The target is the RNA-binding domain of transcription termination factor Rho from Streptobacillus moniliformis.

Target sequence: LIYSYGELDIINETYGFLRNTPQNIDVYVSNSQIKKFGLRQGDVIVGEVRKPLNDEKNFGLLKLIYVNGEK

Starting minibinder: MSEKAREKIKKALDKIYETLKNDPSISPKVLKEYEELAEKLLNSPLRDAERIALQIFQVVMMPVSEKNPKYVVEQIVEILQLVKEEKEAAAQ

This is the structural model for those sequences.
């Protein structure tokens, strides 16, 4: 299991990335995850992540554990 | 922060401390950085508590990640959740 955290940076109201992670590798957050959990720009998120697959550059968010958005 | 929440946070911080102290791969420098951040978290205003808890996460997760990080992560997440609950209570 790998854990990470960062600030959510949503791209063009679609998918996003957790930035400034402890591994210094961004974490991909899908559009469906953003909508399912009501995530917003700048939310601090802690979660379980997967390693990049094949030629991917980023971790992928697997399980959301903590969100600190103001709402 | 309520005294009850502070006590629960201290218990979680003590559990992290014991894990780090008993792990021979943890350098004295990392342990000292952790001790300073843990004290800072307990003595800081609520508005700073989340940031300090994430600084603790950053300091400990790289050294611990190759052994048994789940227990340490669970304690940090508990701290984050307690801080969130205190902020919500204060906002009424």
């Amino acid at each position: 299991l790998i854990y990470s955290y960062g600030e959510l940076d949503i791209i063009n109201e679609t998918y996003g990335f957790l930035r400034n992670t402890p591994q210094n590798i961004d974490v991909y957050v899908s559009n469906s995850q953003i909508k399912k959990f009501g995530l917003r720009q700048g939310d601090v998120i802690v979660g379980e992540v997967r390693k990049p697959l094949n030629d991917e550059k980023n971790f992928g968010l697997l399980k959301l554990i903590y969100v600190n958005g103001e709402k | 922060m309520s005294e009850k929440a502070r006590e629960k946070i201290k218990k979680a911080l003590d559990k992290i401390y014991e894990t780090l102290k008993n792990d021979p791969s943890i350098s004295p420098k990392v342990l000292k950085e952790y001790e300073e951040l843990a004290e800072k978290l307990l003595n800081s205003p609520l508005r700073d508590a989340e940031r300090i808890a994430l600084q603790i996460f950053q300091v400990v997760m790289m050294p611990v990640s190759e052994k048994n990080p789940k227990y340490v992560v669970e304690q940090i997440v508990e701290i984050l959740q307690l801080v969130k609950e205190e902020k919500e209570a204060a906002a009424q």

All structures and outcomes here come from computational prediction, not from experimental measurement.

## Mutant 1: R47K and K84H

Binder R47, in helix 3, has no steady contact with the target, while K84, in helix 4, hydrogen-bonds to the backbone of target V67. With R47K and K84H, predicted affinity is lower, so the starting design remains the incumbent. The mutant cannot be placed confidently on the target. Histidine may be too short to reach the backbone as lysine does, although the two mutations are not tested separately.

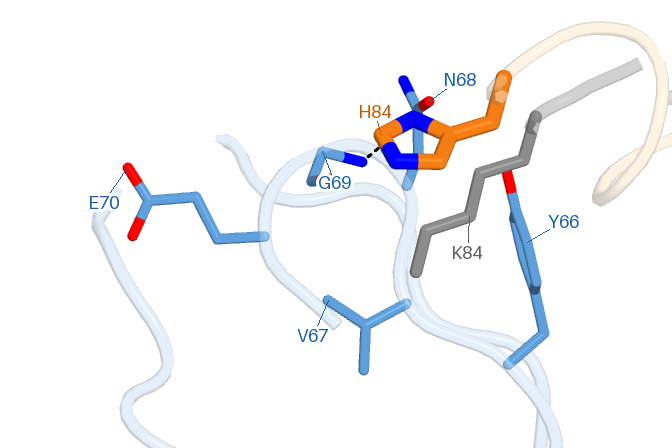
K84H beside target Y66, V67, N68 and E70, with the old side chain in gray, the new one in orange and target residues in blue. Here and below, any dashes link polar atoms that lie close in one sampled model; only those that persist from model to model count as bonds in the text.

## Mutant 2: Y71F and V73I

In binder helix 4, Y71F removes a hydroxyl from a residue with no regular target contact, and V73I enlarges a valine that rests against target Y3. Predicted affinity is about the same, and neither mutation is kept. Both are conservative, which may be why they are tolerated, but the pose is too uncertain to show what the isoleucine touches.

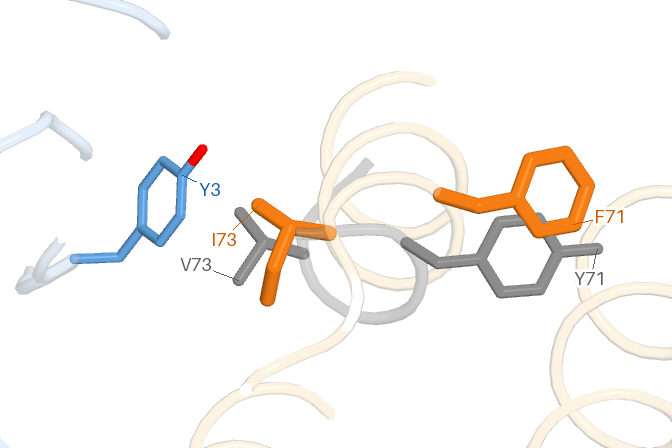
Binder mutations V73I and Y71F, with target Y3.

## Mutant 3: Q58Y and L80F

Q58Y replaces a helix 3 glutamine that only grazes target Y5, and L80F replaces a helix 4 leucine lying against target Y66. The mutant is predicted to bind more weakly and is dropped. No reliable pose emerges. Either new aromatic ring could crowd the target's tyrosines, but the loss cannot be assigned to one of them.

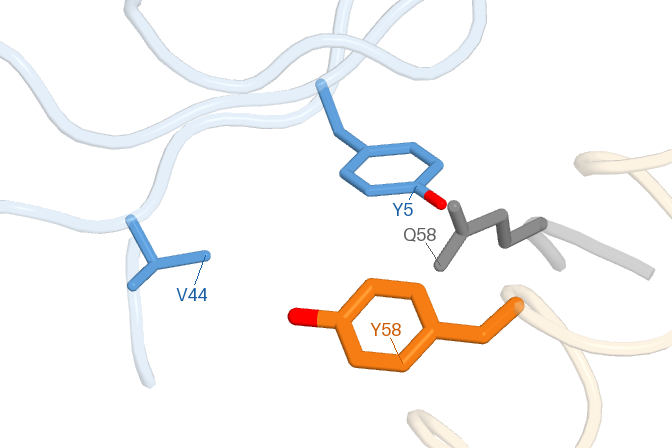
Q58Y, shown with target Y5 and V44.

## Mutant 4: Q81T

Q81T shortens a helix 4 side chain that has only marginal contact with target Y66. Predicted affinity is essentially unchanged, and the incumbent stays. The threonine is just as peripheral as the glutamine. Elsewhere, binder Q58 gains a hydrogen bond to target Y5 and binder M62 meets target P22, while binder R47 comes close to the like-charged target K71. These favorable and unfavorable changes may offset each other.

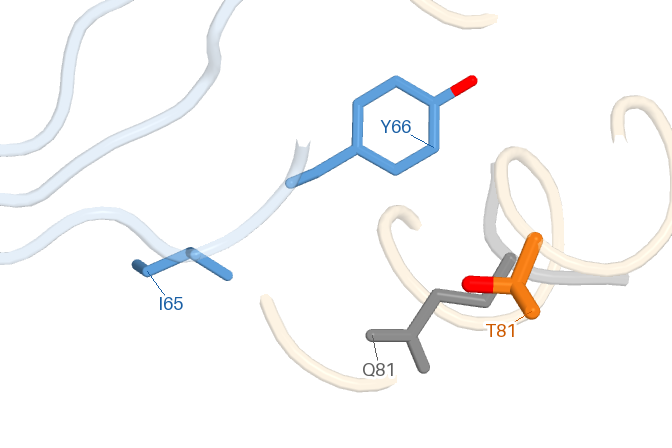
Q81T next to target I65 and Y66.

## Mutant 5: L54Q

Binder L54, in helix 3, lies against target Y5 and also makes a backbone hydrogen bond to it. L54Q lowers predicted affinity, so the leucine stays. The mutant's placement is uncertain, but a polar amide is probably a poor substitute for a hydrophobic side chain that covers a tyrosine ring.

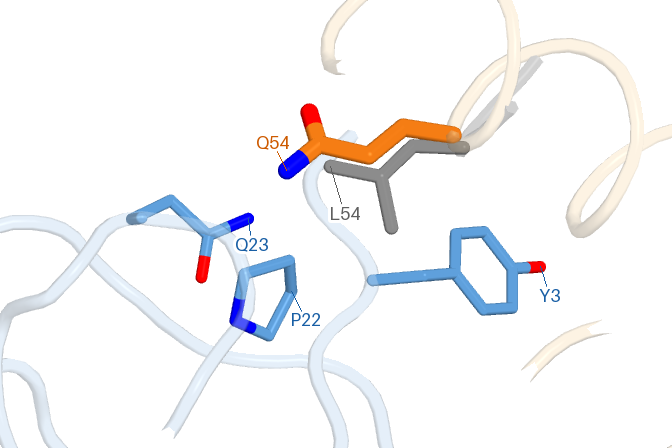
L54Q with target Y3, P22 and Q23, the old binder overlaid on the new pose.

## Mutant 6: F57H and Q58K

F57H and Q58K alter neighbors in helix 3, where the phenylalanine sits against target Y3 and Y5 and the glutamine brushes target Y5. The pair is predicted to bind more weakly than the incumbent and is not adopted. There is no dependable pose to inspect. A smaller, more polar histidine may fit the tyrosines less well, though this mutant alone cannot say which mutation is responsible.

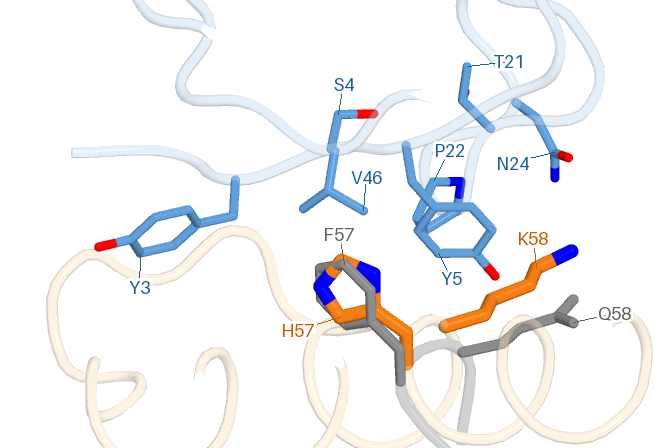
F57H and Q58K among target residues including Y3, S4, Y5 and P22.

## Mutant 7: V73F and Q81N

In helix 4, V73F puts a large ring in place of the valine touching target Y3, and Q81N shortens the glutamine at the edge of target Y66. Predicted affinity is lower, and the incumbent holds. The complex is not modelled with confidence. Crowding by the phenylalanine is plausible, but the asparagine could also contribute.

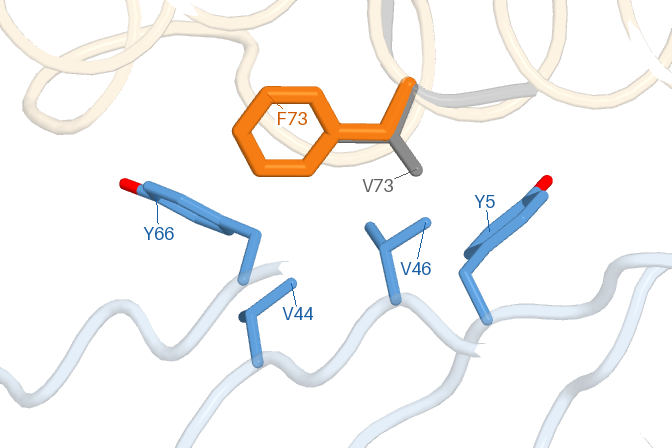
V73F with target Y5, V44, V46 and Y66, the old binder superimposed on the new pose.

## Mutant 8: V73F

V73F now comes alone, again replacing the valine that meets target Y3. This mutant is predicted to bind more weakly and is discarded, so the phenylalanine is enough to cause a loss without Q81N. Its contacts cannot be read reliably. Since isoleucine is tolerated in mutant 2, the site may have room for a branched aliphatic side chain but not for a ring.

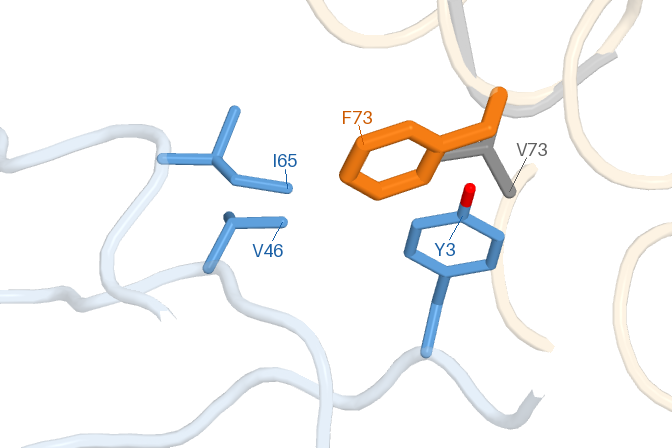
V73F alongside target Y3, V46 and I65.

## Mutant 9: E50N and Q81N

Binder E50, in helix 3, hydrogen-bonds to target Y66 and N68 and leans on the latter, whereas binder Q81 hardly reaches target Y66. Combining E50N with Q81N gives lower predicted affinity, and neither is carried forward. No trustworthy pose is available. At position 50, the shorter, neutral asparagine may fail to reproduce the glutamate's hydrogen bonds, though its effect is not isolated.

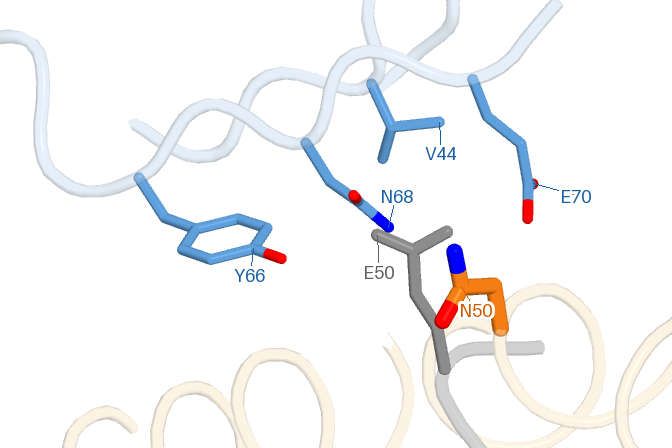
E50N with target V44, Y66, N68 and E70.

## Mutant 10: T19V

T19V exchanges a hydroxyl for a methyl group in helix 1, at a position with no steady target contact. Predicted affinity stays about level, and the starting design is still the incumbent. The valine does not engage the target either, which fits the neutral result. Binder E88 picks up a contact with target K71, to no evident benefit.

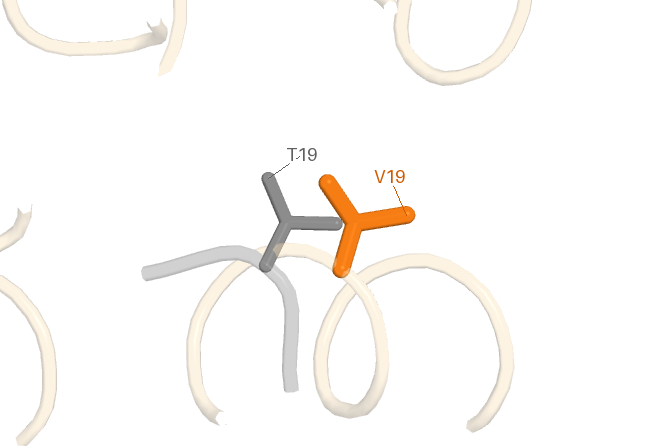
T19V, with no target residue near enough to draw.

## Mutant 11: V73P

V73P substitutes proline for the helix 4 valine that contacts target Y3. The result is lower predicted affinity, so the valine is retained. The binding mode is left uncertain. Proline lacks the backbone NH used in helical hydrogen bonding, so it may distort the helix as well as alter the contact with the tyrosine.

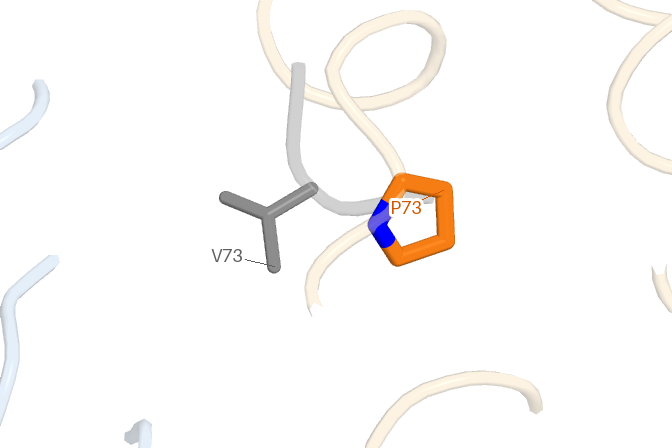
V73P, with the old binder laid over the new pose and no target residue close enough to show.

## Mutant 12: Q58K

Q58K, this time alone, changes the helix 3 glutamine that skims target Y5. The mutant is predicted to bind more tightly and becomes the incumbent. Binder K58 lies against P22 in a target loop, probably because lysine's long run of methylene groups can reach the nonpolar proline ring. In hindsight, this points to F57H as the likely source of the loss in mutant 6.

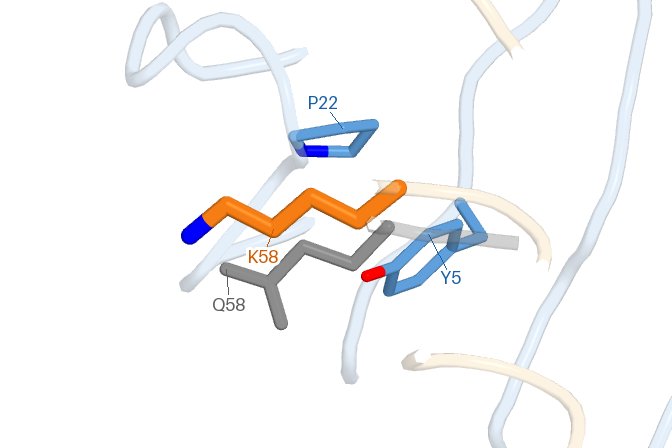
Q58K beside target Y5 and P22.

## Mutant 13: S25A

S25A, made on the Q58K incumbent, removes a hydroxyl from a binder loop residue that has no persistent target contact. Predicted affinity is higher, and the incumbent now carries both S25A and Q58K. The alanine makes no steady contact either, so the contacts do not explain the gain. An effect on the loop's conformation is possible.

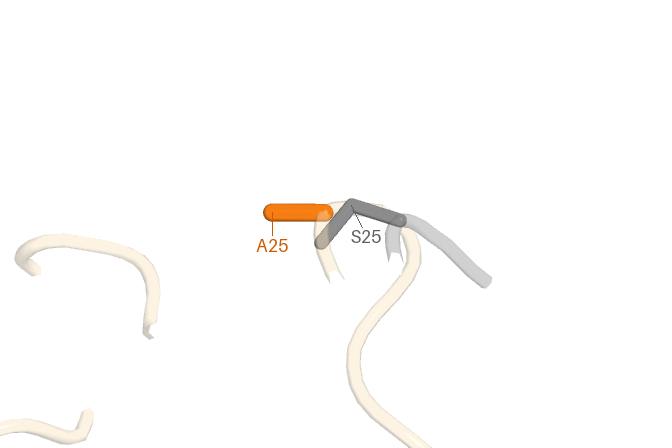
S25A, with no target residue within drawing range.

## Mutant 14: Q55D

Q55D places a negative charge in helix 3, replacing a glutamine that does not regularly touch the target. The mutant is predicted to bind more weakly and is set aside. The aspartate also stays off the target, while binder F57 gains contact with target V46, and binder M61 with target P22 and Q23. These additions do not account for the loss, which might instead reflect aspartate's poor helix propensity.

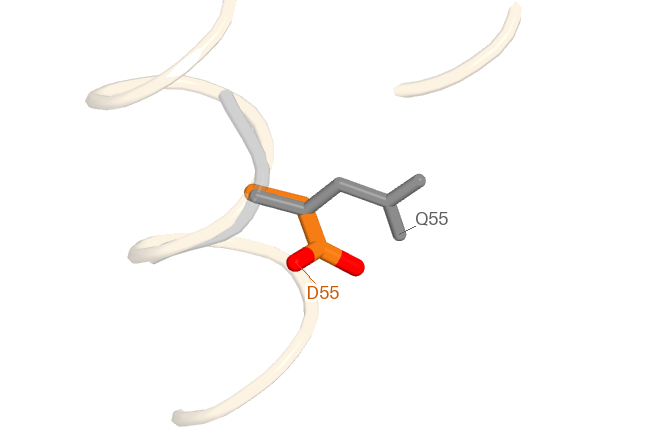
Q55D, with no target residue close enough to appear.

## Mutant 15: P69Q and Q81N

In the incumbent's helix 4, P69 rests on target Y3 and Q81 makes glancing contact with target Y66. With P69Q and Q81N, predicted affinity is much higher, and both join S25A and Q58K in the new incumbent. Binder Q69 still lies against target Y3, binder N81 remains marginal, and binder M61 now also meets target Y3.

Replacing proline may let the helix settle more favorably around that tyrosine. However, neither mutation is tested alone, and the presence of Q81N in mutants 7 and 9 does not rule out a contribution here.

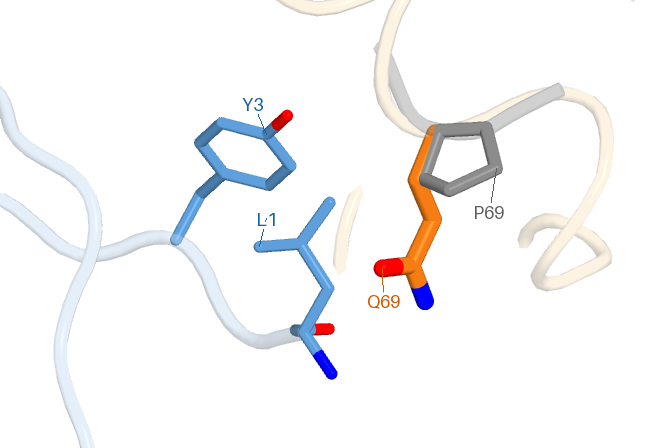
P69Q near target L1 and Y3.

## Mutant 16: E50V and F57H

E50V and F57H both fall in helix 3. In the incumbent, E50 touches target V44 and hydrogen-bonds to target Y66 and N68, while binder F57 nestles against target Y3, S4, Y5 and P22. The mutant is predicted to bind far more weakly and is rejected. It has no well-defined pose. Valine cannot make side-chain hydrogen bonds and histidine offers less hydrophobic surface, so both sites may suffer at once.

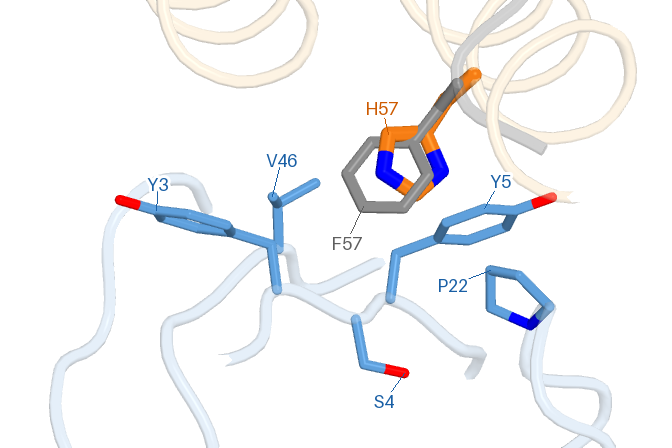
F57H with target Y3, S4, Y5, P22 and V46.

## Mutant 17: F57Y and K58I

F57Y adds a hydroxyl to the ring that contacts target Y3, S4, Y5 and P22, and K58I replaces the lysine lying on target P22. Predicted affinity is much lower, leaving the incumbent in place. Without a reliable pose, the explanation is tentative: the hydroxyl may be buried without a partner, the shorter, branched isoleucine may miss the proline, or both.

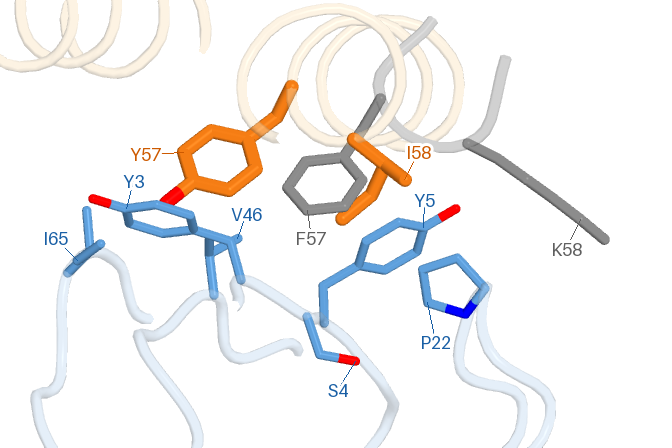
F57Y and K58I with target Y3, S4, Y5, P22, V46 and I65.

## Mutant 18: F57G and K84Y

F57G removes the side chain facing target Y3, S4, Y5 and P22. K84Y replaces a lysine that runs along target Y66 and N68 and hydrogen-bonds to the backbone of target V67. Together they give far lower predicted affinity, and the incumbent stands. The mutant cannot be positioned with confidence. Glycine probably leaves a cavity and loosens helix 3, and tyrosine is unlikely to mimic the lysine's hydrogen bond, but their separate effects are unknown.

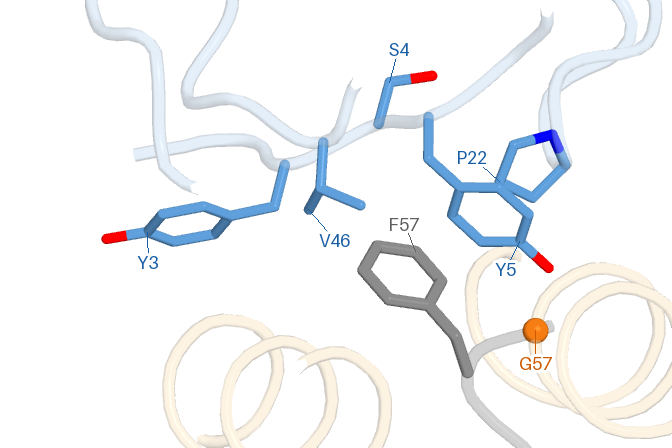
F57G opposite target Y3, S4, Y5, P22 and V46.

## The final design

The best design overall is mutant 15, which carries S25A, Q58K, P69Q and Q81N. It is predicted to bind far more tightly than the starting design, and its interface is modelled with confidence.

Final sequence: MSEKAREKIKKALDKIYETLKNDPAISPKVLKEYEELAEKLLNSPLRDAERIALQIFKVVMMPVSEKNQKYVVEQIVEILNLVKEEKEAAAQ

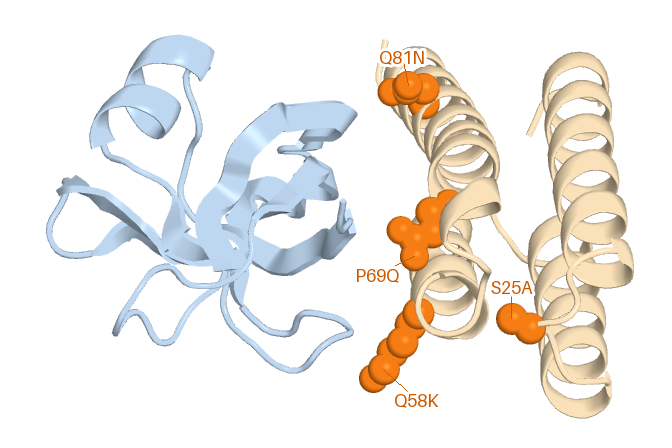
The whole final complex, with the target in pale blue, the binder in pale orange and the side chains that differ from the start as orange spheres.

## What this target wants from a binder

The predictions favor a binder whose helices 3 and 4 cover the target's strand tyrosines, Y3, Y5 and Y66, with mostly hydrophobic side chains. Binder F57 spans target Y3, S4, Y5 and P22, and binder L54 covers target Y5. Binder M61, Q69 and V73 gather around target Y3, with position 73 suited to valine or, apparently, isoleucine. Binder V77 and L80 supply aliphatic surface for target Y66, the valine also reaching target I65.

Around this core, the predictions favor long side chains. Binder E50 hydrogen-bonds to target Y66 and N68, binder K84 hydrogen-bonds to the backbone of target V67, and binder K87 forms a salt bridge with target E70. Binder K58 and M62 reach the target loop at P22 and Q23, respectively. In the binder, lysine at 58 and alanine at 25 each raise predicted affinity as single changes, while Q69 and N81 are supported only as a pair.

The clearest things to avoid in the binder are glutamine at 54, aspartate at 55, and phenylalanine or proline at 73, each of which lowers predicted affinity alone. Every mutant that replaces binder E50, F57, L80 or K84 is also predicted to bind more weakly. Those replacements always come with a second mutation, so the evidence is less direct, but the predictions favor keeping these residues.